# Supplementary Note: Nanobody Contacts on the Catalytic N-Terminal Domain of an Actinomycete Pyrroline-5-Carboxylate Reductase

## The covered surface

The surface covered by the nanobody is largely helical and mixed in character. Alanine, leucine and methionine side chains give it a greasy core, a serine sits among them, and acidic residues and an arginine lie close by. Short loops complete the site. The target is the catalytic N-terminal domain of a pyrroline-5-carboxylate reductase from Actinomycetes, an enzyme family that makes proline. All structures and binding effects described here are computed predictions; nothing was measured.

Target sequence: MRIGILGAGVMADALGTRWAAAGHELMVAGRTAEKAHALAQKWGGHAGDFREAAAFGDVVLIAVLYQGMSATLAEIGDALRGKPVIDCNNPVEVDRFTLVTAPGRAMARDIQDATGGQVVKAFNLCHARVWEMAPPLFDGRRLAVPYCTDHPAAAAVARQLIGDVGGEPVPVGDLRHAHNLEAMAAIVISLLFGGRDPSTVFNLVDAHPPT

Starting nanobody sequence: DVQLVESGGGLVQAGGSLRVSCAASGRTSRIILMGWFRQAPGKEREFVAAIDYFTSKTYYADSVKGRFTISRDSAKNTVYLQMNSLKPEDTAVYYCAAATPKGFRKFLNNGGADYWGQGTQVTVSS

In silico complex, binder last:
């Protein structure tokens, strides 16, 4: 399918590289035309401005940082209305590692409300380099990618794109759960900035040892 | 529709302070920027301040920087403009204003807004 990518950073590179390898057609936009052009050349895809990339996609990845969200949405106008939109953003300020959103609100919900896009919260819980592992296997299992959305059609697109990067799609409900996923990311980021080994963050151990 | 309702205007002596507020109601889901414009008698409406809903970044006209502070109570969908060190030149009708993504840059470039309140009078006496 056609994938519009808004942002030319590390997450866009990691996911876009895997999606290009899976045979998807990509258009990327970034603040620096040179970064977007370099990624497009790497993938055999296209570079454009934010509006062009948003219009190009059957699905759009929003991979800009939260600090640039309003300016990006202003540039794309109504191009996301009715489209599946993957939001991988973490709206976490790094001074106190708290969410910048209104209490009880998720940035994914705010994006959906502002754009009319069918937003899926996904890919927000691990470092971009995980997707370079092709596939990311841990104990012989694909890495779980929790996702949530209000829209079954967008869920189907997200499941395909998560599978295409080698992840295991795990539905966690409707978009009300995006706040939970963003809050988890705030804690993970806080622990990692404190110098914790990533392999020891959130260990859900089996209480029933082998018999 | 979006309704913007200002309050807190009035008369104040030069050097004094005043706080105006704006409550947004109705179909507010597309608003990403709220703020204030003002219009003095015989002058064009001009940008004063704005706050971004995604980032809480604030923007100010040069004429008010360091004297005015915009803030937001996200739980009440309300923005405030704290106006300190007021001058007679600040006398105007202050309009609450809001923008959707389409109006975001127009708002910040003093080109107007997607939604307007009715205005509240601020008068700064000698």
């Amino acid at each position: 399918m056609r994938i519009g990518i808004l942002g030319a950073g590390v997450m866009a590179d990691a996911l876009g590289t895997r999606w290009a390898a899976a045979g998807h057609e990509l258009m990327v936009a970034g603040r620096t035309a040179e970064k977007a052009h370099a990624l497009a050349q790497k993938w055999g895809g296209h570079a454009g401005d934010f509006r062009e990339a948003a219009a190009f996609g059957d699905v759009v990845l929003i991979a800009v940082l939260y600090q640039g969200m309003s300016a990006t949405l202003a540039e794309i106008g109504d191009a996301l209305r009715g489209k599946p939109v993957i939001d991988c953003n973490n709206p976490v300020e790094v001074d106190r590692f708290t969410l910048v959103t209104a209490p009880g609100r998720a940035m994914a919900r705010d994006i959906q409300d502002a754009t009319g896009g069918q937003v899926v919260k996904a890919f927000n819980l691990c470092h971009a380099r995980v997707w370079e592992m092709a596939p990311p296997l841990f104990d012989g299992r694909r890495l779980a990618v929790p996702y949530c959305t209000d829209h079954p059609a967008a869920a189907a697109v997200a499941r395909q794109l998560i599978g295409d990067v080698g992840g295991e799609p795990v539905p966690v409900g409707d978009l009300r759960h995006a706040h939970n996923l963003e809050a988890m990311a705030a804690i993970v980021i806080s622990l990692l900035f404190g110098g914790r080994d990533p392999s020891t963050v959130f260990n859900l151990v089996d209480a029933h040892p082998p018999t | 529709d979006v309704q913007l309702v200002e309050s807190g205007g009035g008369l104040v002596q030069a050097g004094g302070s005043l706080r105006v507020s704006c409550a947004a109601s109705g179909r507010t889901s597309r608003i990403i920027l709220m703020g204030w414009f003002r219009q003095a008698p015989g002058k064009e409406r001009e940008f004063v301040a704005a706050i971004d809903y995604f980032t809480s970044k604030t923007y100010y006209a040069d004429s008010v920087k360091g004297r005015f502070t915009i803030s937001r109570d996200s739980a009440k969908n309300t923005v405030y403009l704290q106006m300190n060190s007021l001058k007679p030149e600040d006398t105007a009708v202050y309009y609450c204003a809001a923008a959707t993504p389409k109006g975001f840059r127009k708002f910040l470039n003093n080109g107007g807004a997607d939604y307007w309140g009715q205005g509240t009078q601020v008068t700064v006496s000698s």

Residues are numbered sequentially along each chain, so nanobody positions do not follow an antibody numbering scheme.

In the starting model, CDR2 supplied the broadest nonpolar contact. Binder Phe54 lay against target Met69, Ser70, Leu73, Met107, Asp110 and Ile111, while binder Asp52 hydrogen-bonded to target Ser70. CDR3 covered the neighboring helix surface through Pro101 and Phe104, with Lys102 and Arg105 pairing with target Asp78 and Glu75. CDR1 contributed Ser29, Arg30 and Ile32. Each step below was made on the reference, meaning the best design so far, and was carried forward only if predicted to be better.

## CDR2 and CDR3 around the helical core

Step 1 was Ser56Asn in CDR2. In the starting model, Ser56 made no steady contact with the target. The effect of Ser56Asn on target engagement was a predicted improvement over the reference, and the edit was carried forward. The Asn56 side chain formed a hydrogen bond to the backbone of target Val100. The larger amide side chain probably reached a polar partner that serine did not.

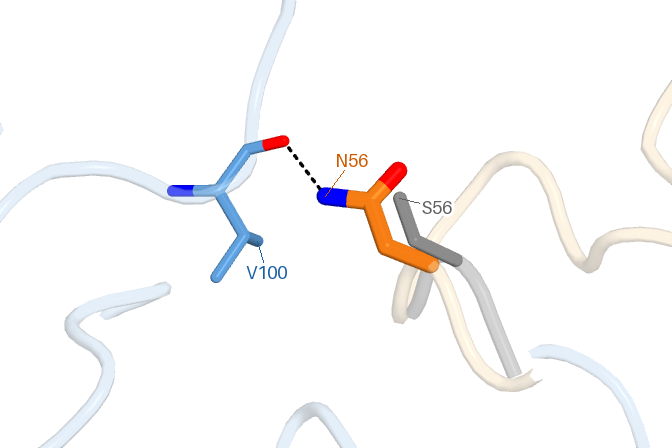
Close-up of Ser56Asn near target Val100, with the old side chain in gray, the new one in orange and the target residue in blue. Dashes in these pictures mark polar contacts in a single prediction; some don't hold up in repeat predictions, and the text doesn't count them.

Step 2 was Pro101Ser in CDR3. Pro101 rested against target Leu73. As a variant of the reference, Pro101Ser was predicted to be a far weaker binder, and it was dropped. Ser101 still touched Leu73, so the contact itself survived. Serine is smaller and more polar, which likely suits a leucine neighbor less well.

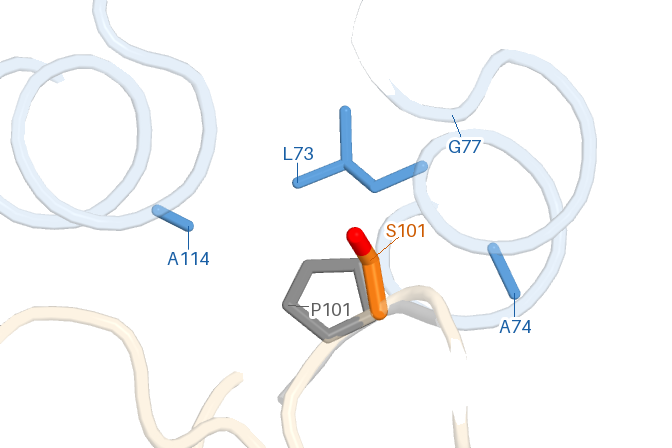
Close-up of Pro101Ser with target Leu73, Ala74, Gly77 and Ala114.

Step 3 paired Tyr53Ile with Phe54Tyr in CDR2. Tyr53 had no steady target contact, whereas Phe54 covered Met69, Ser70, Leu73, Met107, Asp110 and Ile111. The double variant was computed to associate with the target far less readily than the reference, which stayed in place. Neither new side chain was placed reliably. Tyrosine's added hydroxyl may be poorly tolerated in this mostly nonpolar setting, but the pair leaves the two effects unseparated.

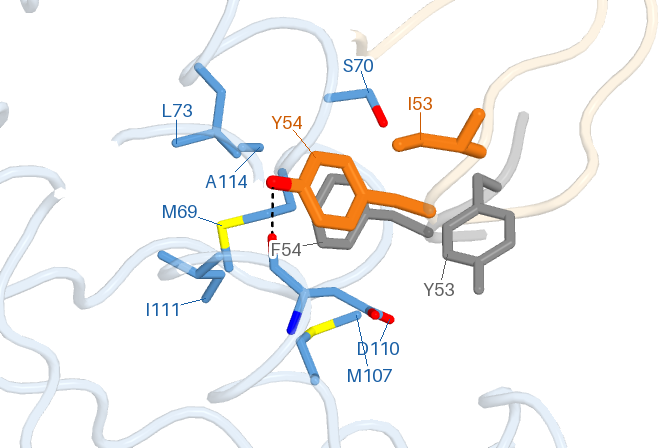
Close-up of Tyr53Ile and Phe54Tyr with target Met69, Ser70, Leu73, Met107, Asp110, Ile111 and Ala114.

Step 4 was Asp52Ser in CDR2. Asp52 hydrogen-bonded to target Ser70. With Asp52Ser, predicted binding weakened greatly, and the reference was kept. The model gave no dependable position for Ser52. Serine is shorter and uncharged, so it may not have preserved the interaction with Ser70.

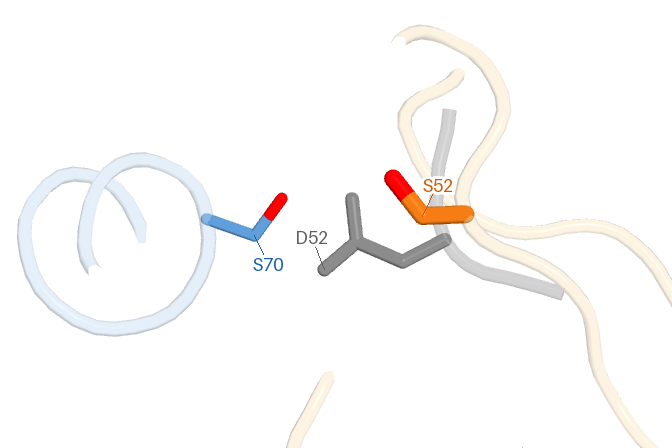
Close-up of Asp52Ser at target Ser70, with the variant laid onto the earlier design's pose.

## Arg105 and the acidic neighbor

Step 5 combined Asn56Ser in CDR2 with Arg105Pro in CDR3. Asn56 held its hydrogen bond to the Val100 backbone, and Arg105 formed a salt bridge with target Glu75. For this binder, the combination was predicted to hinder binding severely, and it was not adopted. Neither replacement settled into a trustworthy contact. Both polar interactions were put at risk, and the pair alone cannot say which mattered more.

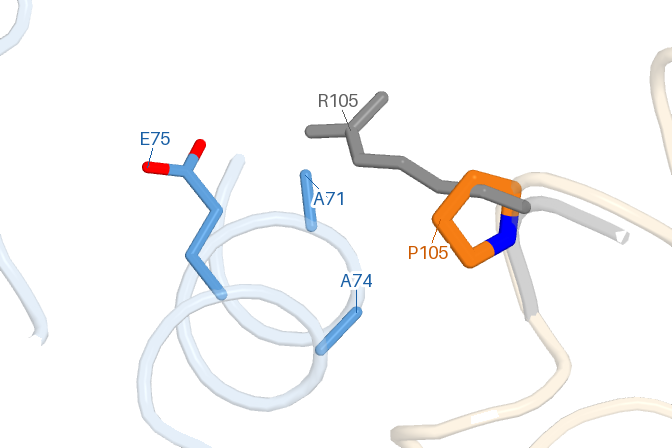
Close-up of Arg105Pro with target Ala71, Ala74 and Glu75.

Step 6 was Arg105Pro alone, with Asn56 retained. Again, the residue replaced was the salt-bridge partner of target Glu75. The grip of the Arg105Pro variant on the target was predicted to loosen greatly, so the reference did not change. Pro105 sat against target Ala74 instead. Proline cannot replace arginine's positive charge beside Glu75, a likely part of the cost. This edit was therefore enough on its own to produce a large predicted loss.

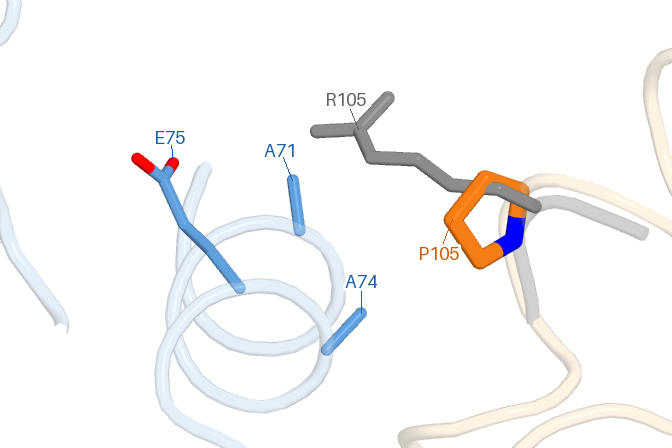
Close-up of Arg105Pro, made as a single edit, with target Ala71, Ala74 and Glu75.

## CDR1 and the aromatic residue of CDR3

Step 7 paired Ile32Ser in CDR1 with Tyr53Phe in CDR2. Ile32 lay against target Ser70, while Tyr53 had no steady contact. The effect of the pair on target engagement was a large predicted reduction relative to the reference, which was retained. Neither Ser32 nor Phe53 was modelled with confidence. Loss of nonpolar surface at position 32 is a plausible contributor, though the edits were not tested apart.

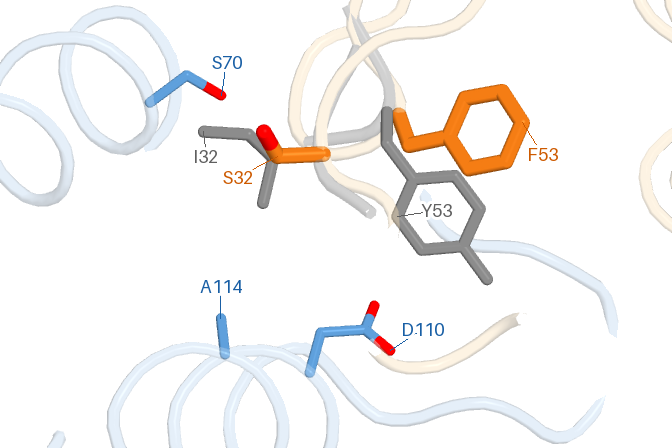
Close-up of Ile32Ser and Tyr53Phe with target Ser70, Asp110 and Ala114.

Step 8 was Phe104Val in CDR3. Phe104 covered target Ser70 and Ala74. As a variant of the reference, Phe104Val was predicted to be a much weaker binder and was set aside. The position of Val104 was uncertain. Valine is smaller and lacks an aromatic ring, so it probably covered this helical surface less fully.

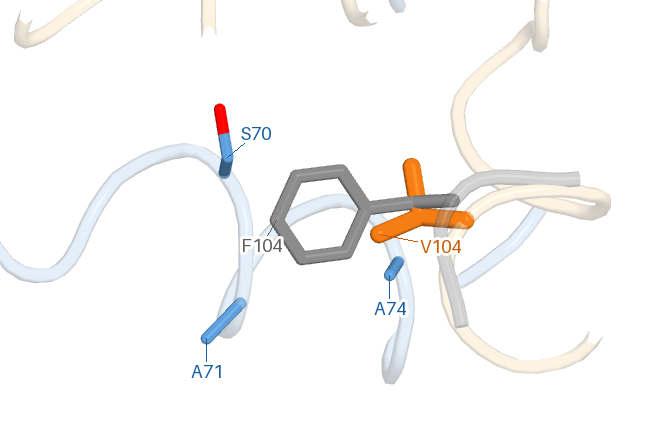
Close-up of Phe104Val with target Ser70, Ala71 and Ala74.

Step 9 paired Ile32Lys in CDR1 with Arg105Thr in CDR3. Ile32 touched target Ser70, and Arg105 bridged to target Glu75. The variant was computed to associate far less readily than the reference, which again stood. No reliable contact could be assigned to Lys32 or Thr105. The pair placed a charge where a nonpolar residue had been and removed one beside Glu75; either change could have contributed.

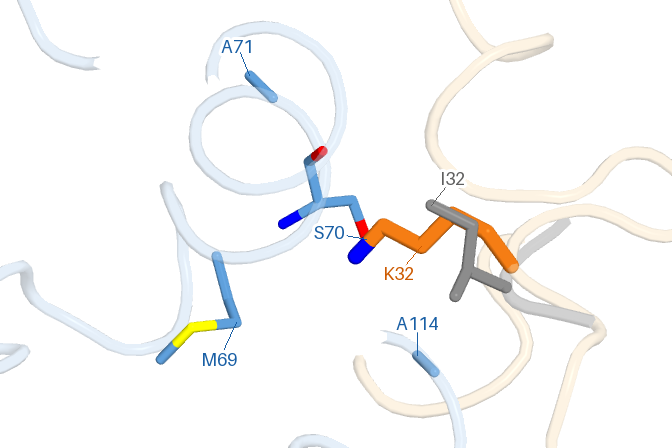
Close-up of Ile32Lys with target Met69, Ser70, Ala71 and Ala114, the variant laid onto the earlier design's pose.

Step 10 paired Pro101Val with Phe104Tyr, both in CDR3. Pro101 rested on target Leu73, and Phe104 on Ser70 and Ala74. With these edits, predicted binding improved, and the double variant became the reference. Val101 kept the Leu73 contact, while Tyr104 touched Ser70, Ala71 and Ala74. Elsewhere, Phe54 gained contact with target Ala114, and Ile32 lost its firm contact with Ser70. Both replacements kept the general character of the originals, one nonpolar and one aromatic, but their separate contributions are unknown.

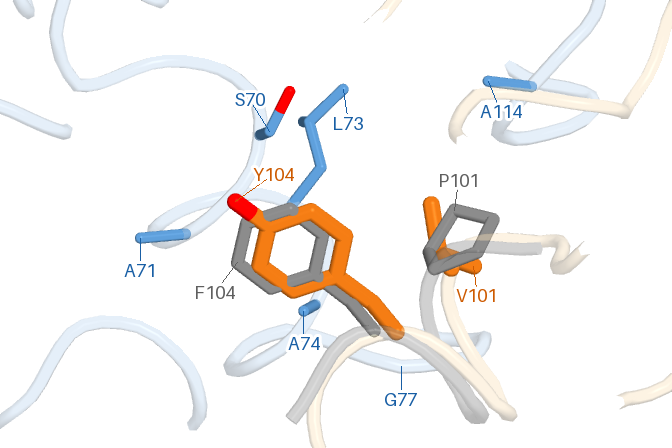
Close-up of Pro101Val and Phe104Tyr with target Ser70, Ala71, Leu73, Ala74, Gly77 and Ala114.

## CDR1 and CDR2 beside the charged residues

Step 11 paired Arg30Lys in CDR1 with Asp52Gly in CDR2. In the current reference, Arg30 lay near the like-charged target Arg81, and Asp52 still hydrogen-bonded to target Ser70. For this binder, the pair was predicted to be strongly detrimental, and it was rejected. Neither Lys30 nor Gly52 had a confident contact. Glycine has no side chain to maintain the Ser70 interaction, a reasonable partial explanation, while lysine preserves the positive charge at position 30.

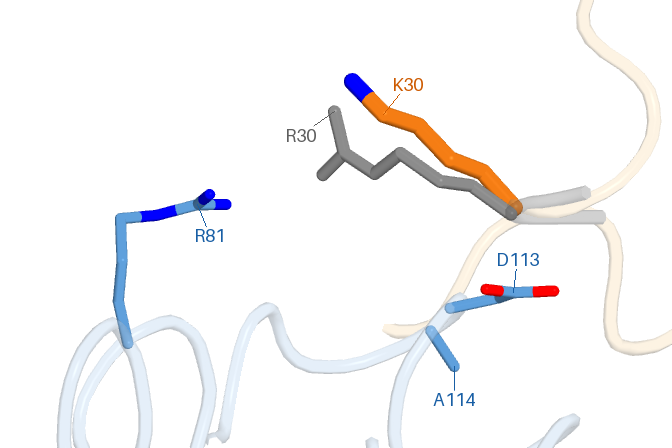
Close-up of Arg30Lys with target Arg81, Asp113 and Ala114.

Step 12 paired Ser29Pro in CDR1 with Phe54Tyr in CDR2. Ser29 touched target Asp113. Phe54 covered Met69, Ser70, Leu73, Met107, Asp110, Ile111 and Ala114. The double variant's grip on the target was predicted to loosen greatly, and the reference was unchanged. Both new residues lacked a dependable placement. The tyrosine hydroxyl may again have suited the largely nonpolar site poorly, although Ser29Pro could also have contributed.

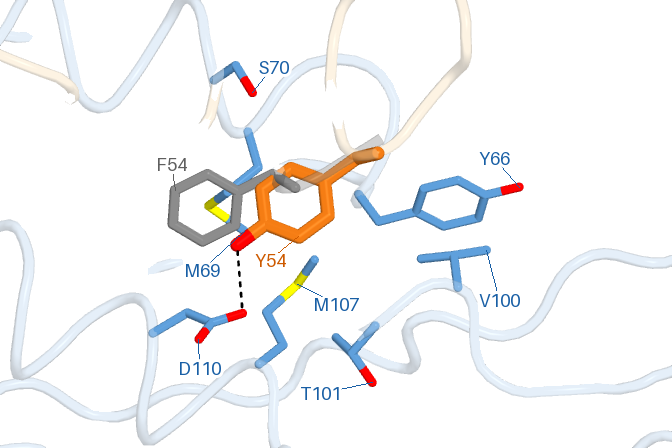
Close-up of Phe54Tyr with target Tyr66, Met69, Ser70, Val100, Thr101, Met107 and Asp110.

Step 13 paired Thr55Lys in CDR2 with Val101Thr in CDR3. Thr55 lay against target Tyr66 and Gln67, and Val101 against Leu73. The effect on target engagement was a large predicted reduction relative to the reference, so neither edit was kept. Lys55 retained its neighbors and added a hydrogen bond to the Gln67 backbone. Thr101 touched Leu73 and Ala74, while Phe54 lost contact with Ala114. These contacts do not readily explain so large a loss; greater polarity at position 101 is one possible factor.

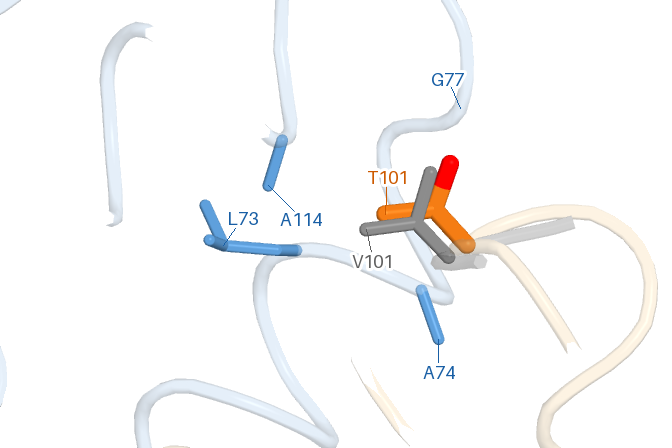
Close-up of Val101Thr with target Leu73, Ala74, Gly77 and Ala114.

## Position 32 and its neighbors

Step 14 paired Ile32Leu in CDR1 with Tyr104Trp in CDR3. Ile32 now made only marginal contact with target Ser70 and Ala114, whereas Tyr104 covered Ser70, Ala71 and Ala74. As a variant of the reference, the pair was predicted to be a far weaker binder and was discarded. Neither new side chain was confidently positioned. Tryptophan's greater bulk may have fitted poorly, but the paired edit cannot establish this.

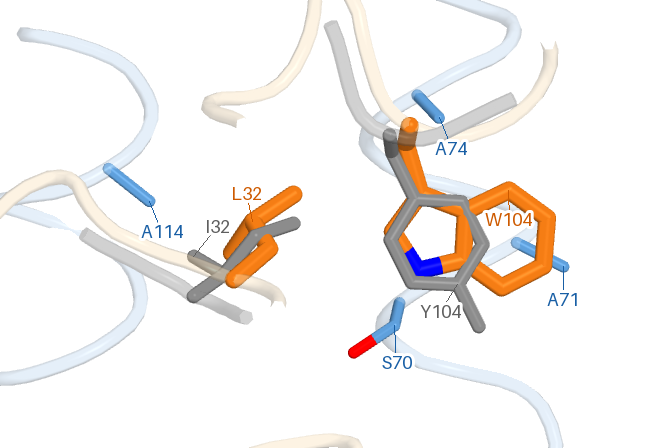
Close-up of Ile32Leu and Tyr104Trp with target Ser70, Ala71, Ala74 and Ala114.

Step 15 was Ile32Arg alone. The isoleucine had the same marginal contacts with target Ser70 and Ala114. The variant was computed to associate far less readily than the reference, which was kept. Arg32 had no dependable contact. A large, charged side chain is probably unsuited to a position occupied by a compact nonpolar one.

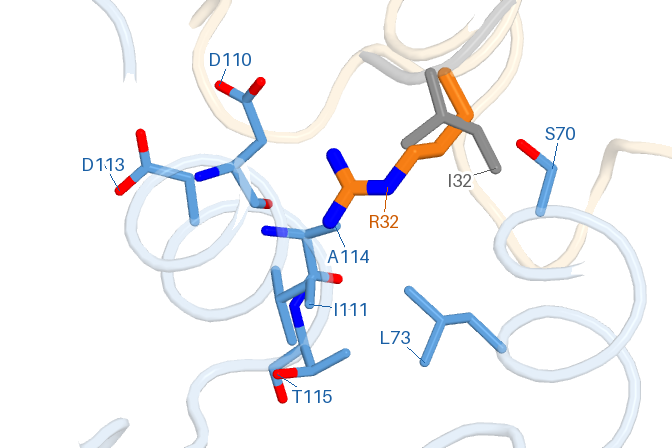
Close-up of Ile32Arg with target Ser70, Leu73, Asp110, Ile111, Asp113, Ala114 and Thr115, the variant laid onto the earlier design's pose.

Step 16 was Ile32Leu alone, testing the substitution without a change at Tyr104. The starting contacts were again the light ones with Ser70 and Ala114. With Ile32Leu, predicted binding weakened, and isoleucine was retained. Leu32 rested more firmly on Ser70, but Phe54 lost its contact with that residue. The two side chains are similarly nonpolar, so their different shapes may matter; the contacts do not settle the question.

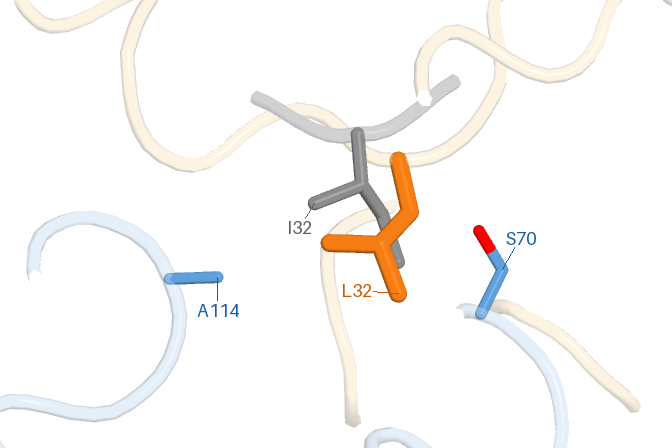
Close-up of Ile32Leu with target Ser70 and Ala114.

## The nonpolar face of CDR2

Step 17 paired Phe54Leu with Thr55Val. Phe54 covered Met69, Ser70, Leu73, Met107, Asp110, Ile111 and Ala114 on the target, while Thr55 touched Tyr66 and Gln67. For this binder, the pair was predicted to help binding, and it replaced the reference. Leu54 kept Met69, Ser70, Met107 and Asp110, and Val55 turned to Met69. The model no longer showed the Asn56 bond to Val100, the Ser74 contact with Ala102 or the Arg105 bridge to Glu75. Two aliphatic side chains suit the methionines, but the listed contacts do not fully explain the gain, nor is it clear which edit produced it.

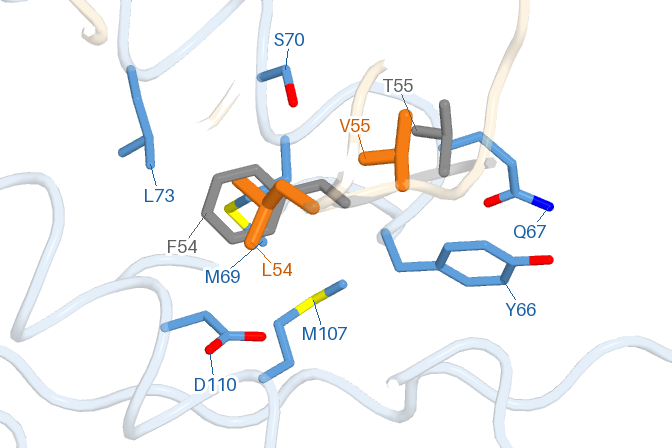
Close-up of Phe54Leu and Thr55Val with target Tyr66, Gln67, Met69, Ser70, Leu73, Met107 and Asp110.

## The final design and what the target favors

The overall best design was the product of step 17, carrying Phe54Leu, Thr55Val, Ser56Asn, Pro101Val and Phe104Tyr. It was predicted to bind far better than the starting nanobody.

Final nanobody sequence: DVQLVESGGGLVQAGGSLRVSCAASGRTSRIILMGWFRQAPGKEREFVAAIDYLVNKTYYADSVKGRFTISRDSAKNTVYLQMNSLKPEDTAVYYCAAATVKGYRKFLNNGGADYWGQGTQVTVSS

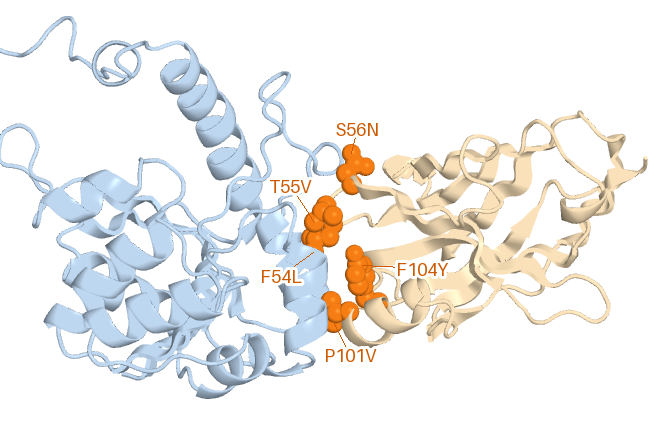
The whole final complex, with the target in pale blue, the binder in pale orange and the side chains that differ from the start shown as orange spheres.

The predictions favor a binder that sets nonpolar side chains against the Met69, Leu73 and Met107 region and keeps a few well-placed polar groups. Position 54 appears to need a nonpolar residue: phenylalanine served, leucine was accepted in an improved pair, and tyrosine appeared only in pairs that fared much worse. Valine at 55 belongs to that same improved pair, so its own value is unproven.

In CDR3, position 101 favors proline or valine against Leu73; serine was poor alone, and threonine was poor in a pair. Position 104 favors phenylalanine or tyrosine over the Ser70 and Ala74 surface. Valine there was costly, and tryptophan remains doubtful because it was tried only alongside Ile32Leu.

Asp52, which hydrogen-bonds to Ser70, is best kept: serine was much worse alone, and glycine was much worse in a pair. Isoleucine is favored at 32, where arginine was strongly unfavorable, leucine less so, and serine and lysine failed in combinations. Arg105 is also worth retaining, since proline alone was costly, yet its salt bridge is absent from the final model and cannot be the whole explanation. Asparagine at 56 helped when introduced, though its hydrogen bond is likewise missing at the end.

The main things to avoid are added polarity at 54 and 101, charge at 32, and loss of the acidic side chain at 52. Contacts alone are an imperfect guide: some variants kept or gained them and were still predicted to bind less well.